Scientist: Our target is a bacterial cupin-domain protein, the cupin-fold metalloprotein WbuC. What makes its surface hard to bind?

Colleague: The site is chemically mixed. Greasy strand residues such as L6, V10 and V12 lie close to arginines, acids and histidines, so a binder has to cover nonpolar surface without stranding charge. Everything we say about structure or binding comes from a structure prediction model, not from measurement, and real binding may differ.

Scientist: Here are the two chains, each numbered from its first residue. The binder is a 63-residue minibinder with three helices.

Target sequence: MRLNKLNDEVLVADEPIVRLSSGDIASLKQQALANPRRRIRVCTHPDTNDRLHEMLIVHTRGTYVRPHKHLNKSESVHIIEGEVDVVFLDDAGAVIDVVRLGDFRSGREFYCRANLPLYHTLLITTEFLVFHEITNGPFRREDSVFATWAPEESNTVACAEFQARVAREAASHA

Starting binder sequence: RKFSPQEMDQYADMLIELYQAEEASGNSSNSKKASGKSREELYEMIENMDDSELFALEQLFSI

Predicted starting complex, target first:
């Protein structure tokens, strides 16, 4: 399949019918491991004006996803491979819900949809996490909000402390 | 005005964080680093980005 590179972590499919195979996933995993942040994604929608945005995403264990929310959008996640806890947080950064996801054969739930603009982040416990994200478009700059209490990615100590706190709080929502 | 002050600061912070991460890795695949740029210079860069470039930047900080 033909993929255009917007940057090292963001590829865009450039075909009228987009197909992804297990071979494509294997290739994306190798590209993710070569990236400094060990992650990559493929945007399957043709451009930012499309009304349906779909991304196939590869993360690795311990990837820090800076908590954020999107105003006026719904998001859904389908797990293709691996396991993840999707952690929802309130405006103060306290954990309010946890959805424990895995692939279809894992026995975990494999799907999660958020109909509300909630802060969220990921706790990834498998070597790879491969998932499909769907959200409504078009892209609008004012729709994205980062959490002010979330550490910047460059502060690796603060990120590790934040992830450890979130993991402890998430464990109590079993 | 194309950007709110909040949007401009948010994108500038993203660029700073991305370039800092690239420096820490030793990867210099891009031609110029933003780490030596003032916030005003970053604001000018952001004002010149099209929606595809802004989208790609936000994808780096999405799930």
């Amino acid at each position: 399949m033909r993929l255009n590179k917007l940057n090292d972590e963001v590829l865009v499919a450039d075909e009228p019918i987009v197909r992804l195979s297990s071979g494509d996933i294997a290739s994306l995993k190798q590209q993710a491991l070569a990236n400094p942040r060990r992650r990559i994604r493929v945007c399957t929608h043709p451009d930012t004006n499309d009304r349906l945005h779909e991304m196939l995403i590869v993360h690795t264990r311990g990837t820090y996803v800076r908590p954020h929310k999107h105003l006026n959008k719904s998001e859904s996640v389908h797990i293709i491979e691996g396991e993840v806890d999707v952690v929802f947080l309130d405006d103060a950064g306290a954990v309010i819900d946890v959805v424990r996801l895995g692939d279809f054969r894992s026995g975990r739930e494999f799907y999660c949809r958020a109909n509300l603009p909630l802060y969220h982040t990921l706790l990834i416990t498998t070597e790879f996490l491969v998932f499909h994200e769907i959200t409504n478009g078009p892209f609008r700059r004012e729709d994205s909000v980062f959490a002010t209490w979330a550490p910047e990615e460059s502060n690796t100590v603060a990120c590790a402390e934040f992830q450890a706190r979130v993991a402890r709080e998430a464990a109590s929502h079993a | 005005r194309k950007f709110s002050p909040q949007e401009m600061d948010q994108y500038a912070d993203m660029l700073i964080e991305l370039y800092q991460a690239e420096e820490a890795s030793g990867n210099s695949s891009n031609s110029k680093k933003a780490s030596g740029k003032s916030r005003e210079e970053l604001y000018e860069m952001i004002e010149n980005m099209d929606d595809s470039e802004l989208f790609a930047l936000e994808q780096l900080f999405s799930i």

Colleague: The model finds no dependable placement for that starting binder, so at first there are few contacts to reason from.

Scientist: Take E17R+F55Q. Position 17 is in helix 1 and goes from acid to base; 55 is in helix 3 and swaps an aromatic ring for a polar amide. Is binding to the target higher or lower after these mutations?

Colleague: Lower, by prediction. Neither the old nor the new residues have a trustworthy position against the target, so the contacts can't say why. The starting design remains the current lead.

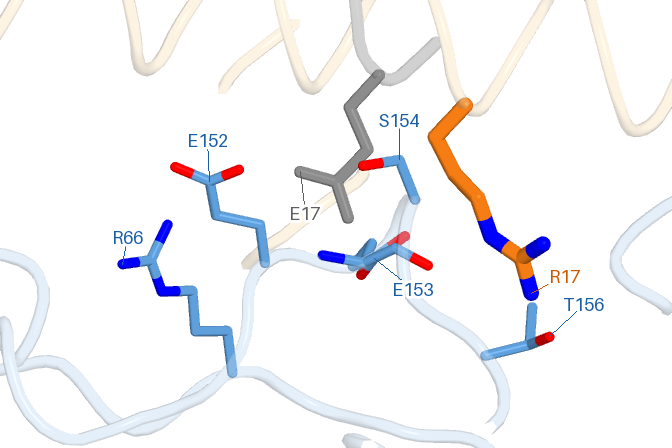
Close-up of E17R, with the old side chain gray, the new one orange and target residues R66, E152, E153, S154 and T156 blue. Throughout, dashed lines are the polar contacts of just the one model drawn; the description keeps to bonds found in a majority of the models.

Scientist: Next is Q20K+Q59M+L60A+I63G: a lysine in helix 1, a methionine and an alanine in helix 3, and a glycine at the C-terminal end. Does predicted binding get better or worse?

Colleague: Most likely neither. This variant does have readable contacts: K20 lies against the target's S154, and M59 against V10, C43 and F139. The backbones of M59, A60 and G63 hydrogen-bond to R41, R37 and H59. With no reliable earlier pose to compare, I can't say why that brings no gain. The lead is unchanged.

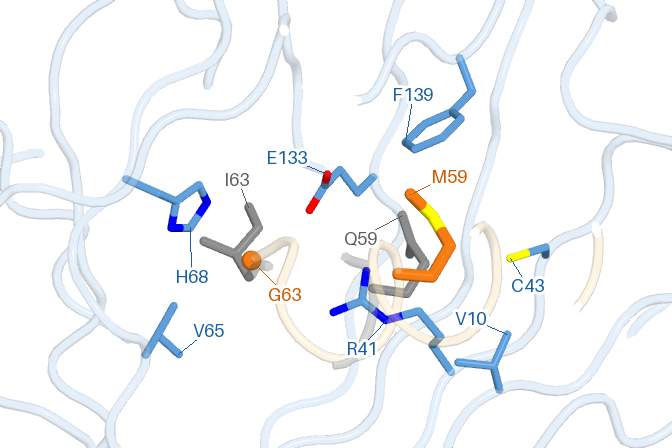
Close-up of I63G and Q59M with target residues V10, R41, C43, V65, H68, E133 and F139.

Scientist: What verdict would you give K2R+I63M for binding the target? One basic residue replaces another near the N-terminus, and a flexible methionine replaces isoleucine at the C-terminal end.

Colleague: Neutral; predicted binding is flat. Both changes are chemically mild, which may be why, but the model gives no firm position for either residue. We keep the starting design.

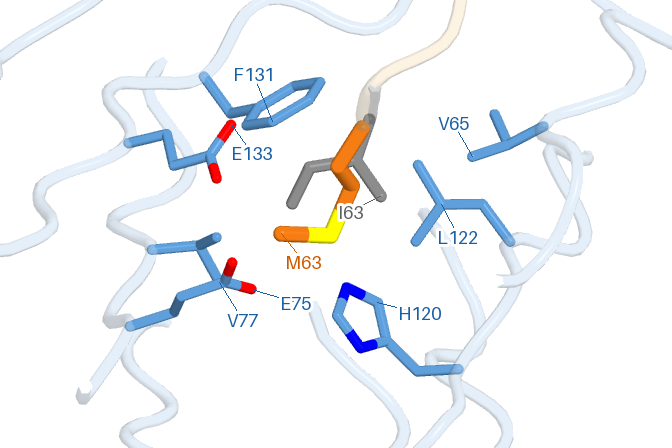
Close-up of I63M with target residues V65, E75, V77, H120, L122, F131 and E133.

Scientist: If we swap in E7R+Q10N+D51T+Q59M, does the binder hold the target any differently? The first two are in helix 1, the others in helix 3.

Colleague: Yes, it is predicted to lose hold. Two acids disappear, one of them becoming a base, but no residue here is placed reliably enough to blame. Q59M was also in the flat variant, so it can't be singled out. The lead stays put.

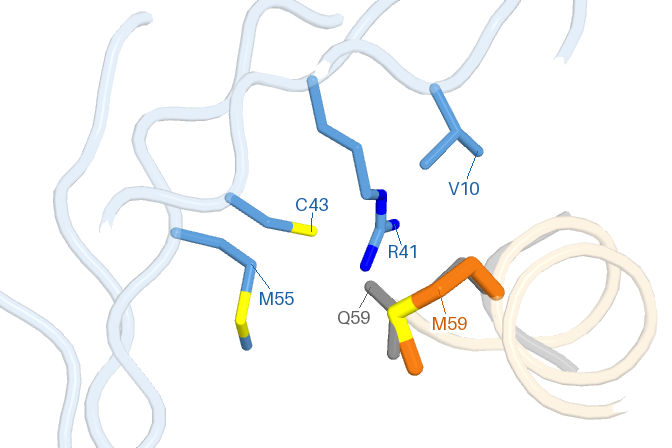
Close-up of Q59M with target residues V10, R41, C43 and M55.

Scientist: Now K2R+D51F+F55L. Helix 3 gains an aromatic ring at 51 and loses one at 55. Is binding higher or lower?

Colleague: Lower, the model expects. Again the pose is too uncertain to show what either ring does, so the cause stays open. None of the three mutations is kept.

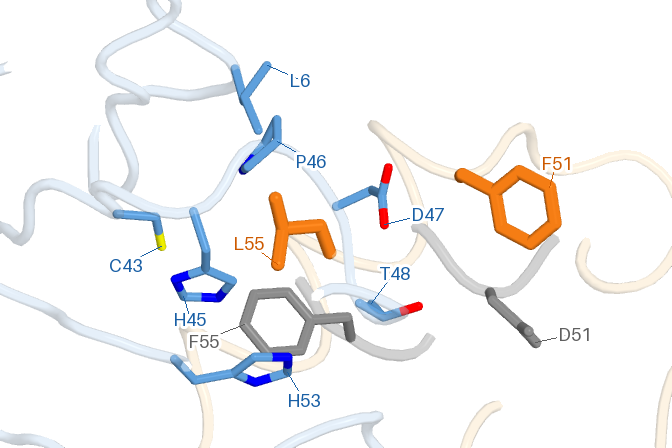
Close-up of F55L and D51F with target residues L6, C43, H45, P46, D47, T48 and H53.

Scientist: E17D+E22Y is all in helix 1. One acid gets shorter, and the other becomes a tyrosine. Better or worse for binding?

Colleague: Better, most likely, and now there are contacts to read. D17 hydrogen-bonds to S154 and to the backbone of E153 and S154, though it sits near the like-charged E152 and E153. Y22 hydrogen-bonds to the target's E9 and rests on P36 and R37. A tyrosine can offer both a ring and a polar hydroxyl, which plausibly suits that spot, but the two mutations aren't separated. Both go into the current lead.

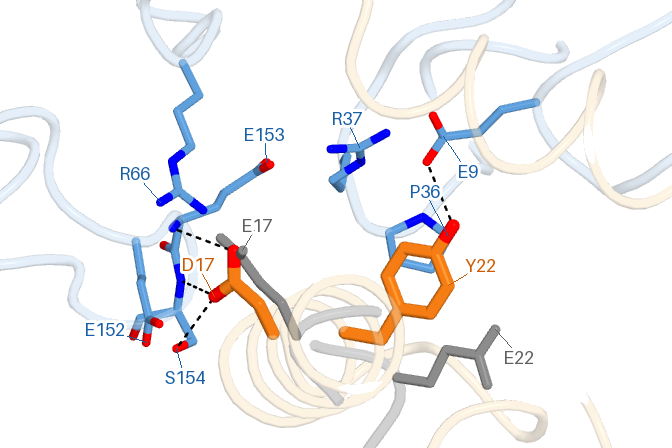
Close-up of E17D and E22Y with target residues E9, P36, R37, R66, E152, E153 and S154.

Scientist: What's your verdict on L54Q+F55A+A56T+Q59F, four mutations along helix 3?

Colleague: Unfavourable; predicted binding goes down. In the lead, F55 covers C43, H45, T48 and F139, whereas A55 keeps only a backbone hydrogen bond to R41. T56 trades contact with L6 for a hydrogen bond to N7. F59 leaves V10 and C43 for a new set including R39, I57 and H59. Alanine is probably too small to fill in for F55, but the whole pose shifts, so blame can't be pinned on one change. The lead stands.

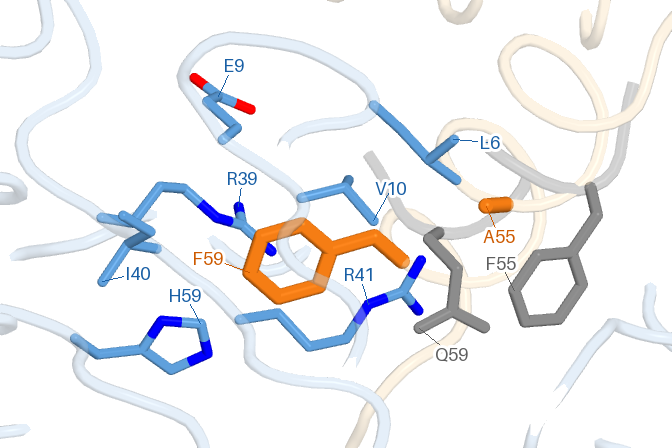
Close-up of Q59F and F55A with target residues L6, E9, V10, R39, I40, R41 and H59.

Scientist: Then M14F+A21I+N27K, with two larger nonpolar residues in helix 1 and a lysine in the loop after it. Does the binder hold on differently?

Colleague: Yes, it should hold on better. F14 gives up M14's contact with F146. I21 covers the same E153 and S154 as the alanine did, and K27 lies against P36, which N27 only grazed. Longer side chains at 21 and 27 may cover more surface, though the three mutations came together. All three join the lead.

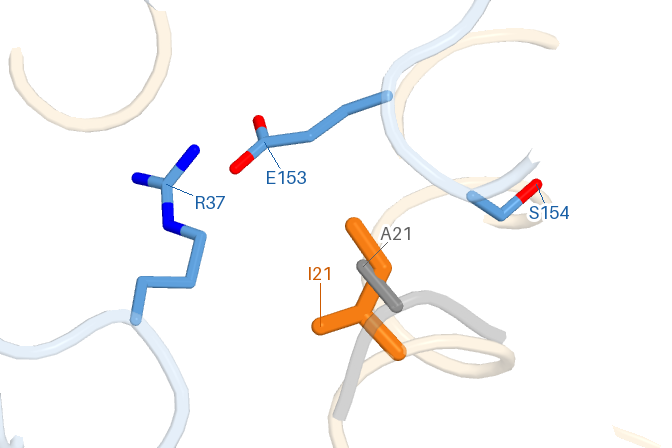
Close-up of A21I with target residues R37, E153 and S154.

Scientist: With D17S+Y22Q+L60M, helix 1 loses an acid and an aromatic ring, and helix 3 swaps leucine for methionine. Is binding higher or lower?

Colleague: Lower, by prediction. S17 keeps a hydrogen bond to S154 but loses D17's bonds to the target backbone. Q22 loses the hydrogen bond to E9 and hardly meets P36. M60 still touches E9 but trades V10 for N7. The simplest inference is that the smaller S17 and ringless Q22 replace their predecessors poorly, with M60's share unknown. We go back to the lead.

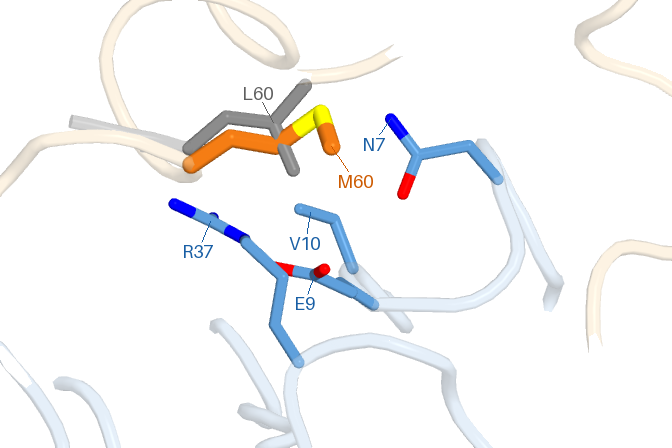
Close-up of L60M with target residues N7, E9, V10 and R37.

Scientist: Q10D+Q59M puts an acid in helix 1 and a nonpolar chain in helix 3. Does binding get better or worse?

Colleague: Better, most likely. Q10 rested on F146, while D10 forms a salt bridge with the target's R141, a natural match of opposite charges. M59 gives up Q59's side-chain hydrogen bond to R41 but bonds to R41 through its backbone, and it touches C43 and T48. Nearby, F55 now also reaches P46 and D47. The two effects aren't separated, and both mutations are carried forward.

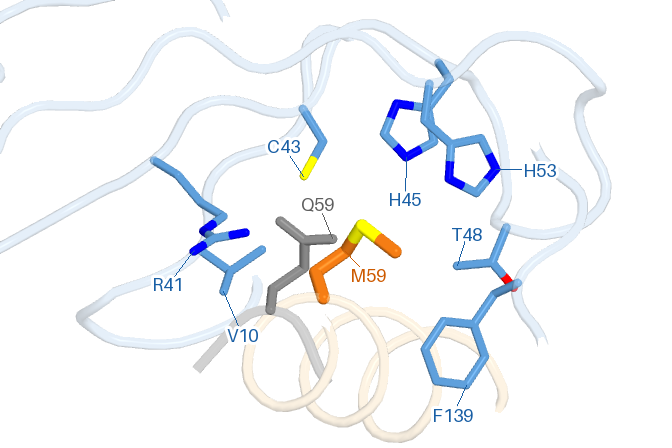
Close-up of Q59M with target residues V10, R41, C43, H45, T48, H53 and F139.

Scientist: And your verdict on L60M+F61I, neighbours near the end of helix 3?

Colleague: Favourable; predicted binding goes up. M60 keeps the leucine's partners, E9 and V10. I61 holds on to R141 and F146 and exchanges S144 for F139. Those differences are small and don't really explain the gain. L60M also appeared in a losing variant, so it evidently depends on its company. Both mutations enter the lead.

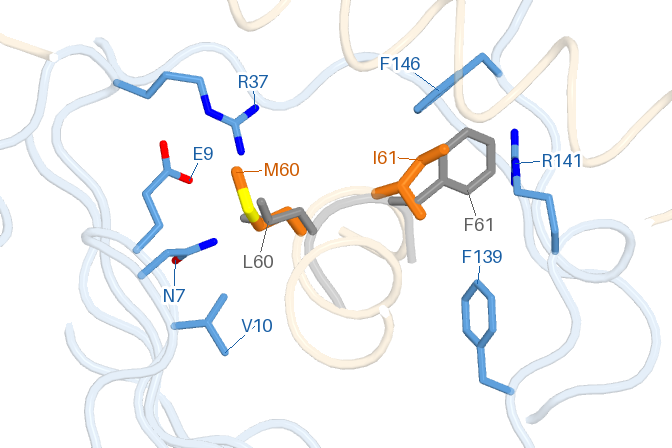
Close-up of L60M and F61I with target residues N7, E9, V10, R37, F139, R141 and F146.

Scientist: D10S+Y11R+K27R removes the new acid, puts an arginine beside it, and swaps the loop lysine for arginine. Does the binder hold the target differently?

Colleague: Yes, it is expected to lose hold. S10 still hydrogen-bonds to R141, but the salt bridge is gone. R11 only brushes R141, where Y11 lay against it; two positive charges are a poor match. R27 actually gains a salt bridge with D8, so the likely reading is that losses around R141 outweigh it. The lead keeps D10, Y11 and K27.

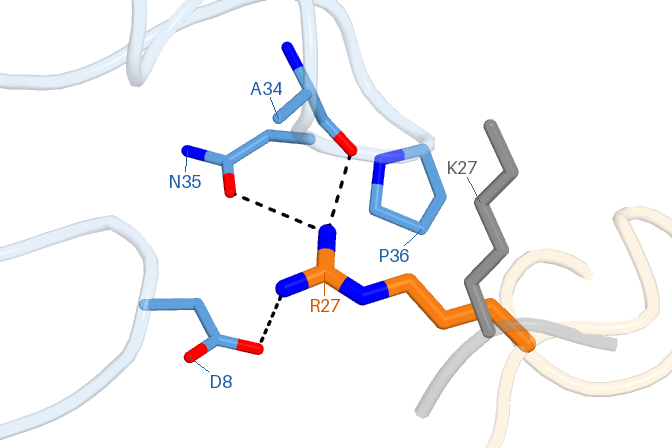
Close-up of K27R with target residues D8, A34, N35 and P36.

Scientist: What about D10E+Y11V? The acid gets longer, and its neighbour loses its ring. Higher or lower?

Colleague: Neither; essentially the same in the model. E10 keeps both the contact and the salt bridge with R141, while V11 only skims that arginine. Keeping the negative charge may be what holds binding level. With no gain, the lead doesn't change.

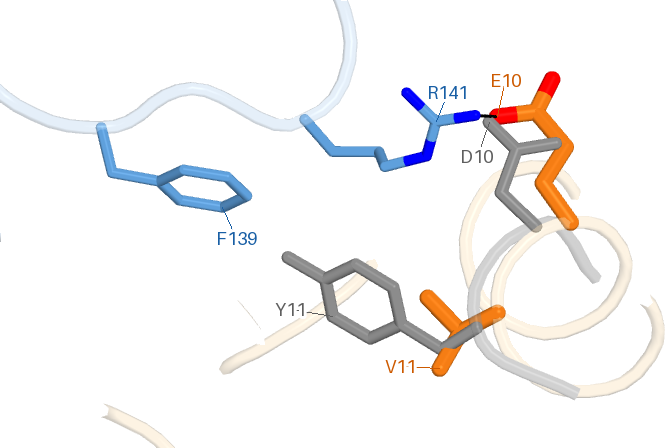
Close-up of D10E and Y11V with target residues F139 and R141.

Scientist: S52W+F55K+A56S moves the aromatic residue one turn back along helix 3 and puts a lysine where F55 was. Better or worse?

Colleague: Much worse, most likely. W52 does cover L6, V12, C43, H45, D47 and T48, much of F55's old ground. K55 touches only T48 and F139, and S56 loses L6 while gaining a hydrogen bond to N7. A charged lysine is probably a poor substitute for a ring over this largely nonpolar patch, but the three mutations can't be untangled. All are dropped.

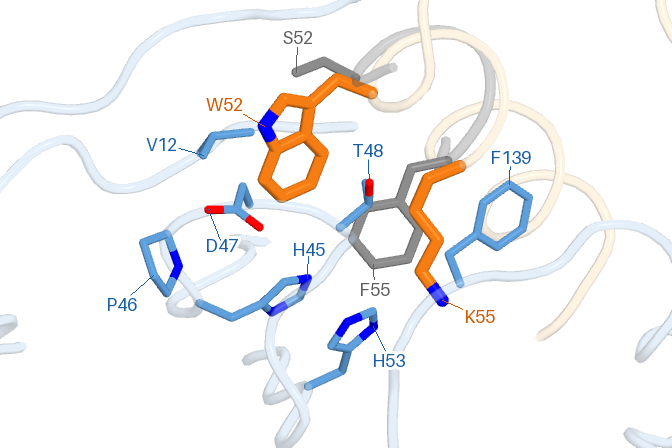
Close-up of F55K and S52W, the old binder laid onto the new pose, with target residues V12, H45, P46, D47, T48, H53 and F139.

Scientist: Your verdict on D10L+I63V, which replaces the helix 1 acid with a greasy residue and trims the C-terminal one?

Colleague: Unfavourable; predicted binding goes down. L10 still touches R141 but can't form the salt bridge. V63 keeps V65 and H68 and loses R66 and F146. The lost charge pairing is a reasonable suspect, with the smaller V63 as another. The lead is retained.

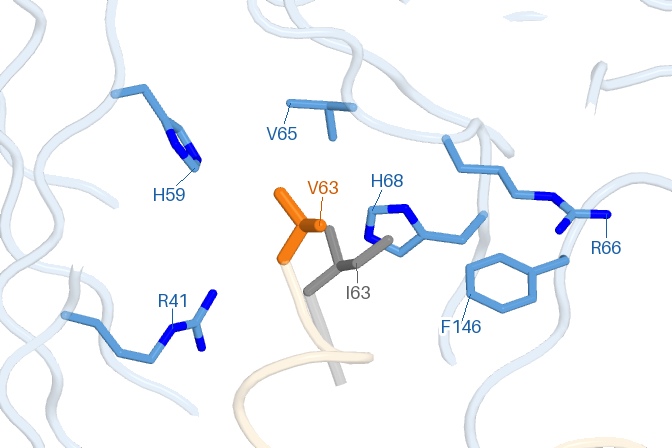
Close-up of I63V with target residues R41, H59, V65, R66, H68 and F146.

Scientist: If we swap in D10Q+S52K+I61F, a neutral amide in helix 1 and a lysine and a larger ring in helix 3, does the hold change?

Colleague: Yes, the model has it losing a great deal of hold. Q10 merely grazes R141, without the salt bridge. F61 skims F146 and loses F139 and R141, while K52 gains contact with L6. Losing the charge at 10 and the fit at 61 could both contribute, but neither is isolated. The lead is untouched.

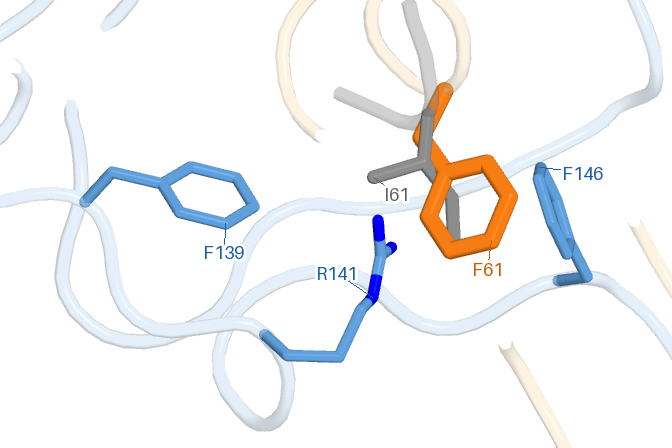
Close-up of I61F with target residues F139, R141 and F146.

Scientist: I16R+Q20K+S25A+I63G changes three helix 1 positions and strips the side chain from the C-terminal residue. Is binding higher or lower?

Colleague: Higher, by prediction. Yet R16, like I16, has no lasting contact with the target. K20 swaps a hydrogen bond to S154 for simple packing there, and A25 stays on P36 as the serine did. G63 loses I63's contacts with V65, R66, H68 and F146 and gains a backbone hydrogen bond to R41. The contacts don't explain the gain. All four mutations join the current lead.

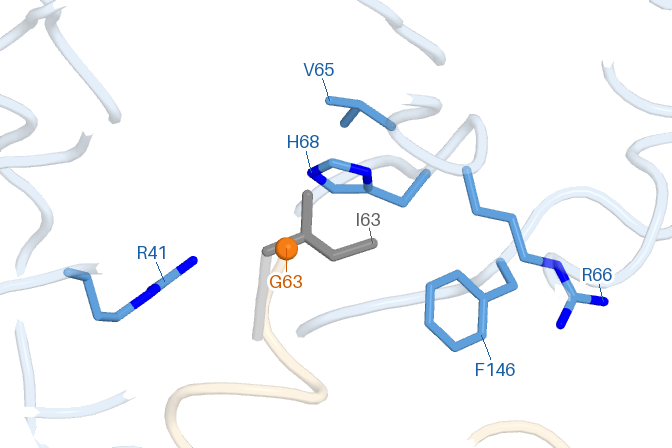
Close-up of I63G with target residues R41, V65, R66, H68 and F146.

Scientist: Q6K+E41D+S52K makes one change in each helix. Does binding get better or worse?

Colleague: Most likely neither. Positions 6 and 41 have no stable target contact before or after, which fits a flat result. K52 lies against L6, which S52 only grazed, with no visible benefit. The lead remains as it was.

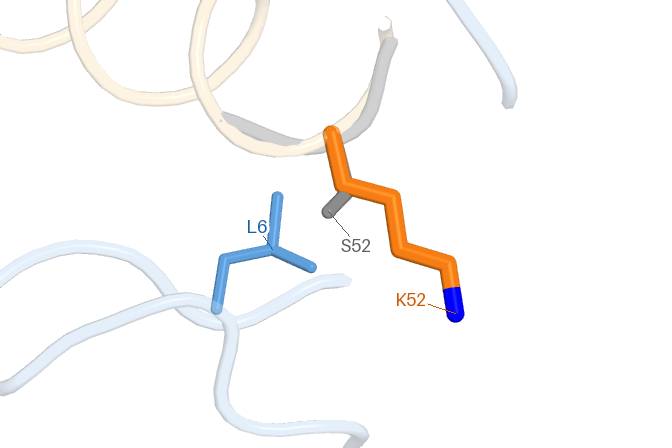
Close-up of S52K with target residue L6.

Scientist: And the verdict on Y22R+E58F+I61A: a base for a tyrosine in helix 1, then a ring for an acid and a smaller residue in helix 3?

Colleague: Strongly unfavourable; predicted binding falls a long way. R22 makes a salt bridge with D8 but loses the hydrogen bond to E9. F58 loses E58's hydrogen bond to T48, and A61 keeps F146 but not R141. D10 also loses its salt bridge with R141. Several anchors go at once, probably too many for one new salt bridge to offset. The lead holds.

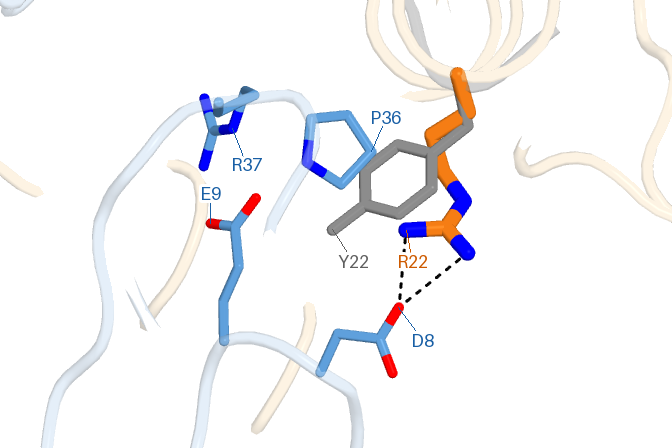
Close-up of Y22R with target residues D8, E9, P36 and R37.

Scientist: So which design comes out best overall?

Colleague: The one that took in I16R+Q20K+S25A+I63G on top of the earlier gains. It is predicted to bind far better than the starting design, with a confident interface.

Final binder sequence: RKFSPQEMDDYADFLRDLYKIYEAAGKSSNSKKASGKSREELYEMIENMDDSELFALEMMISG

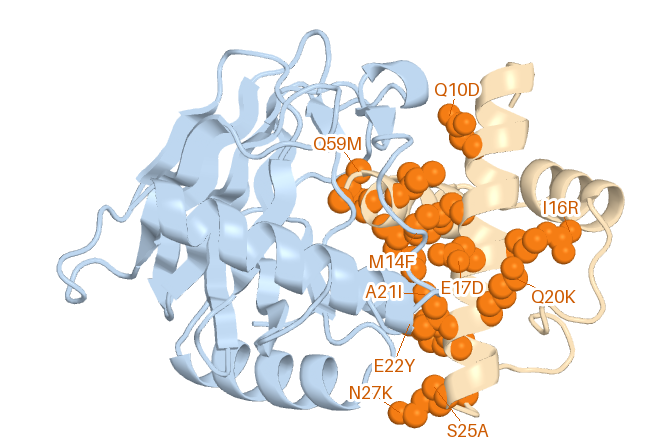
The whole final complex, target pale blue and binder pale orange, with the side chains that differ from the start as orange spheres.

Scientist: What, then, does this target want from a binder?

Colleague: The predictions favor two helices sharing the work. In helix 1, position 10 wants an acid facing R141: aspartate and glutamate both serve, while every variant with serine, leucine or glutamine there fell, always alongside other changes. Position 17 favors aspartate, for its hydrogen bonds around E153 and S154. Position 22 favors tyrosine, which meets E9 and P36; glutamine and arginine both came with losses.

Scientist: And helix 3?

Colleague: Position 55 wants phenylalanine over L6, V12, C43 and H45. Glutamine, leucine, alanine and lysine all appeared in losing variants, though never alone. Position 61 favors isoleucine against R141 and F146, and E58 is worth keeping for T48. Methionine works at 59 and 60 in the final design, but its record elsewhere is mixed. At 63, glycine's backbone bond to R41 seems sufficient.

Scientist: What should we avoid?

Colleague: Don't remove the acid facing R141 or put a positive charge beside it, and don't put a small or polar residue in place of F55. Don't count on one new salt bridge to repay lost contacts, either: arginine at 22 or 27 gained one with D8, and both variants still fell. Since most mutations came in groups, these are leanings from predictions, best tested one at a time.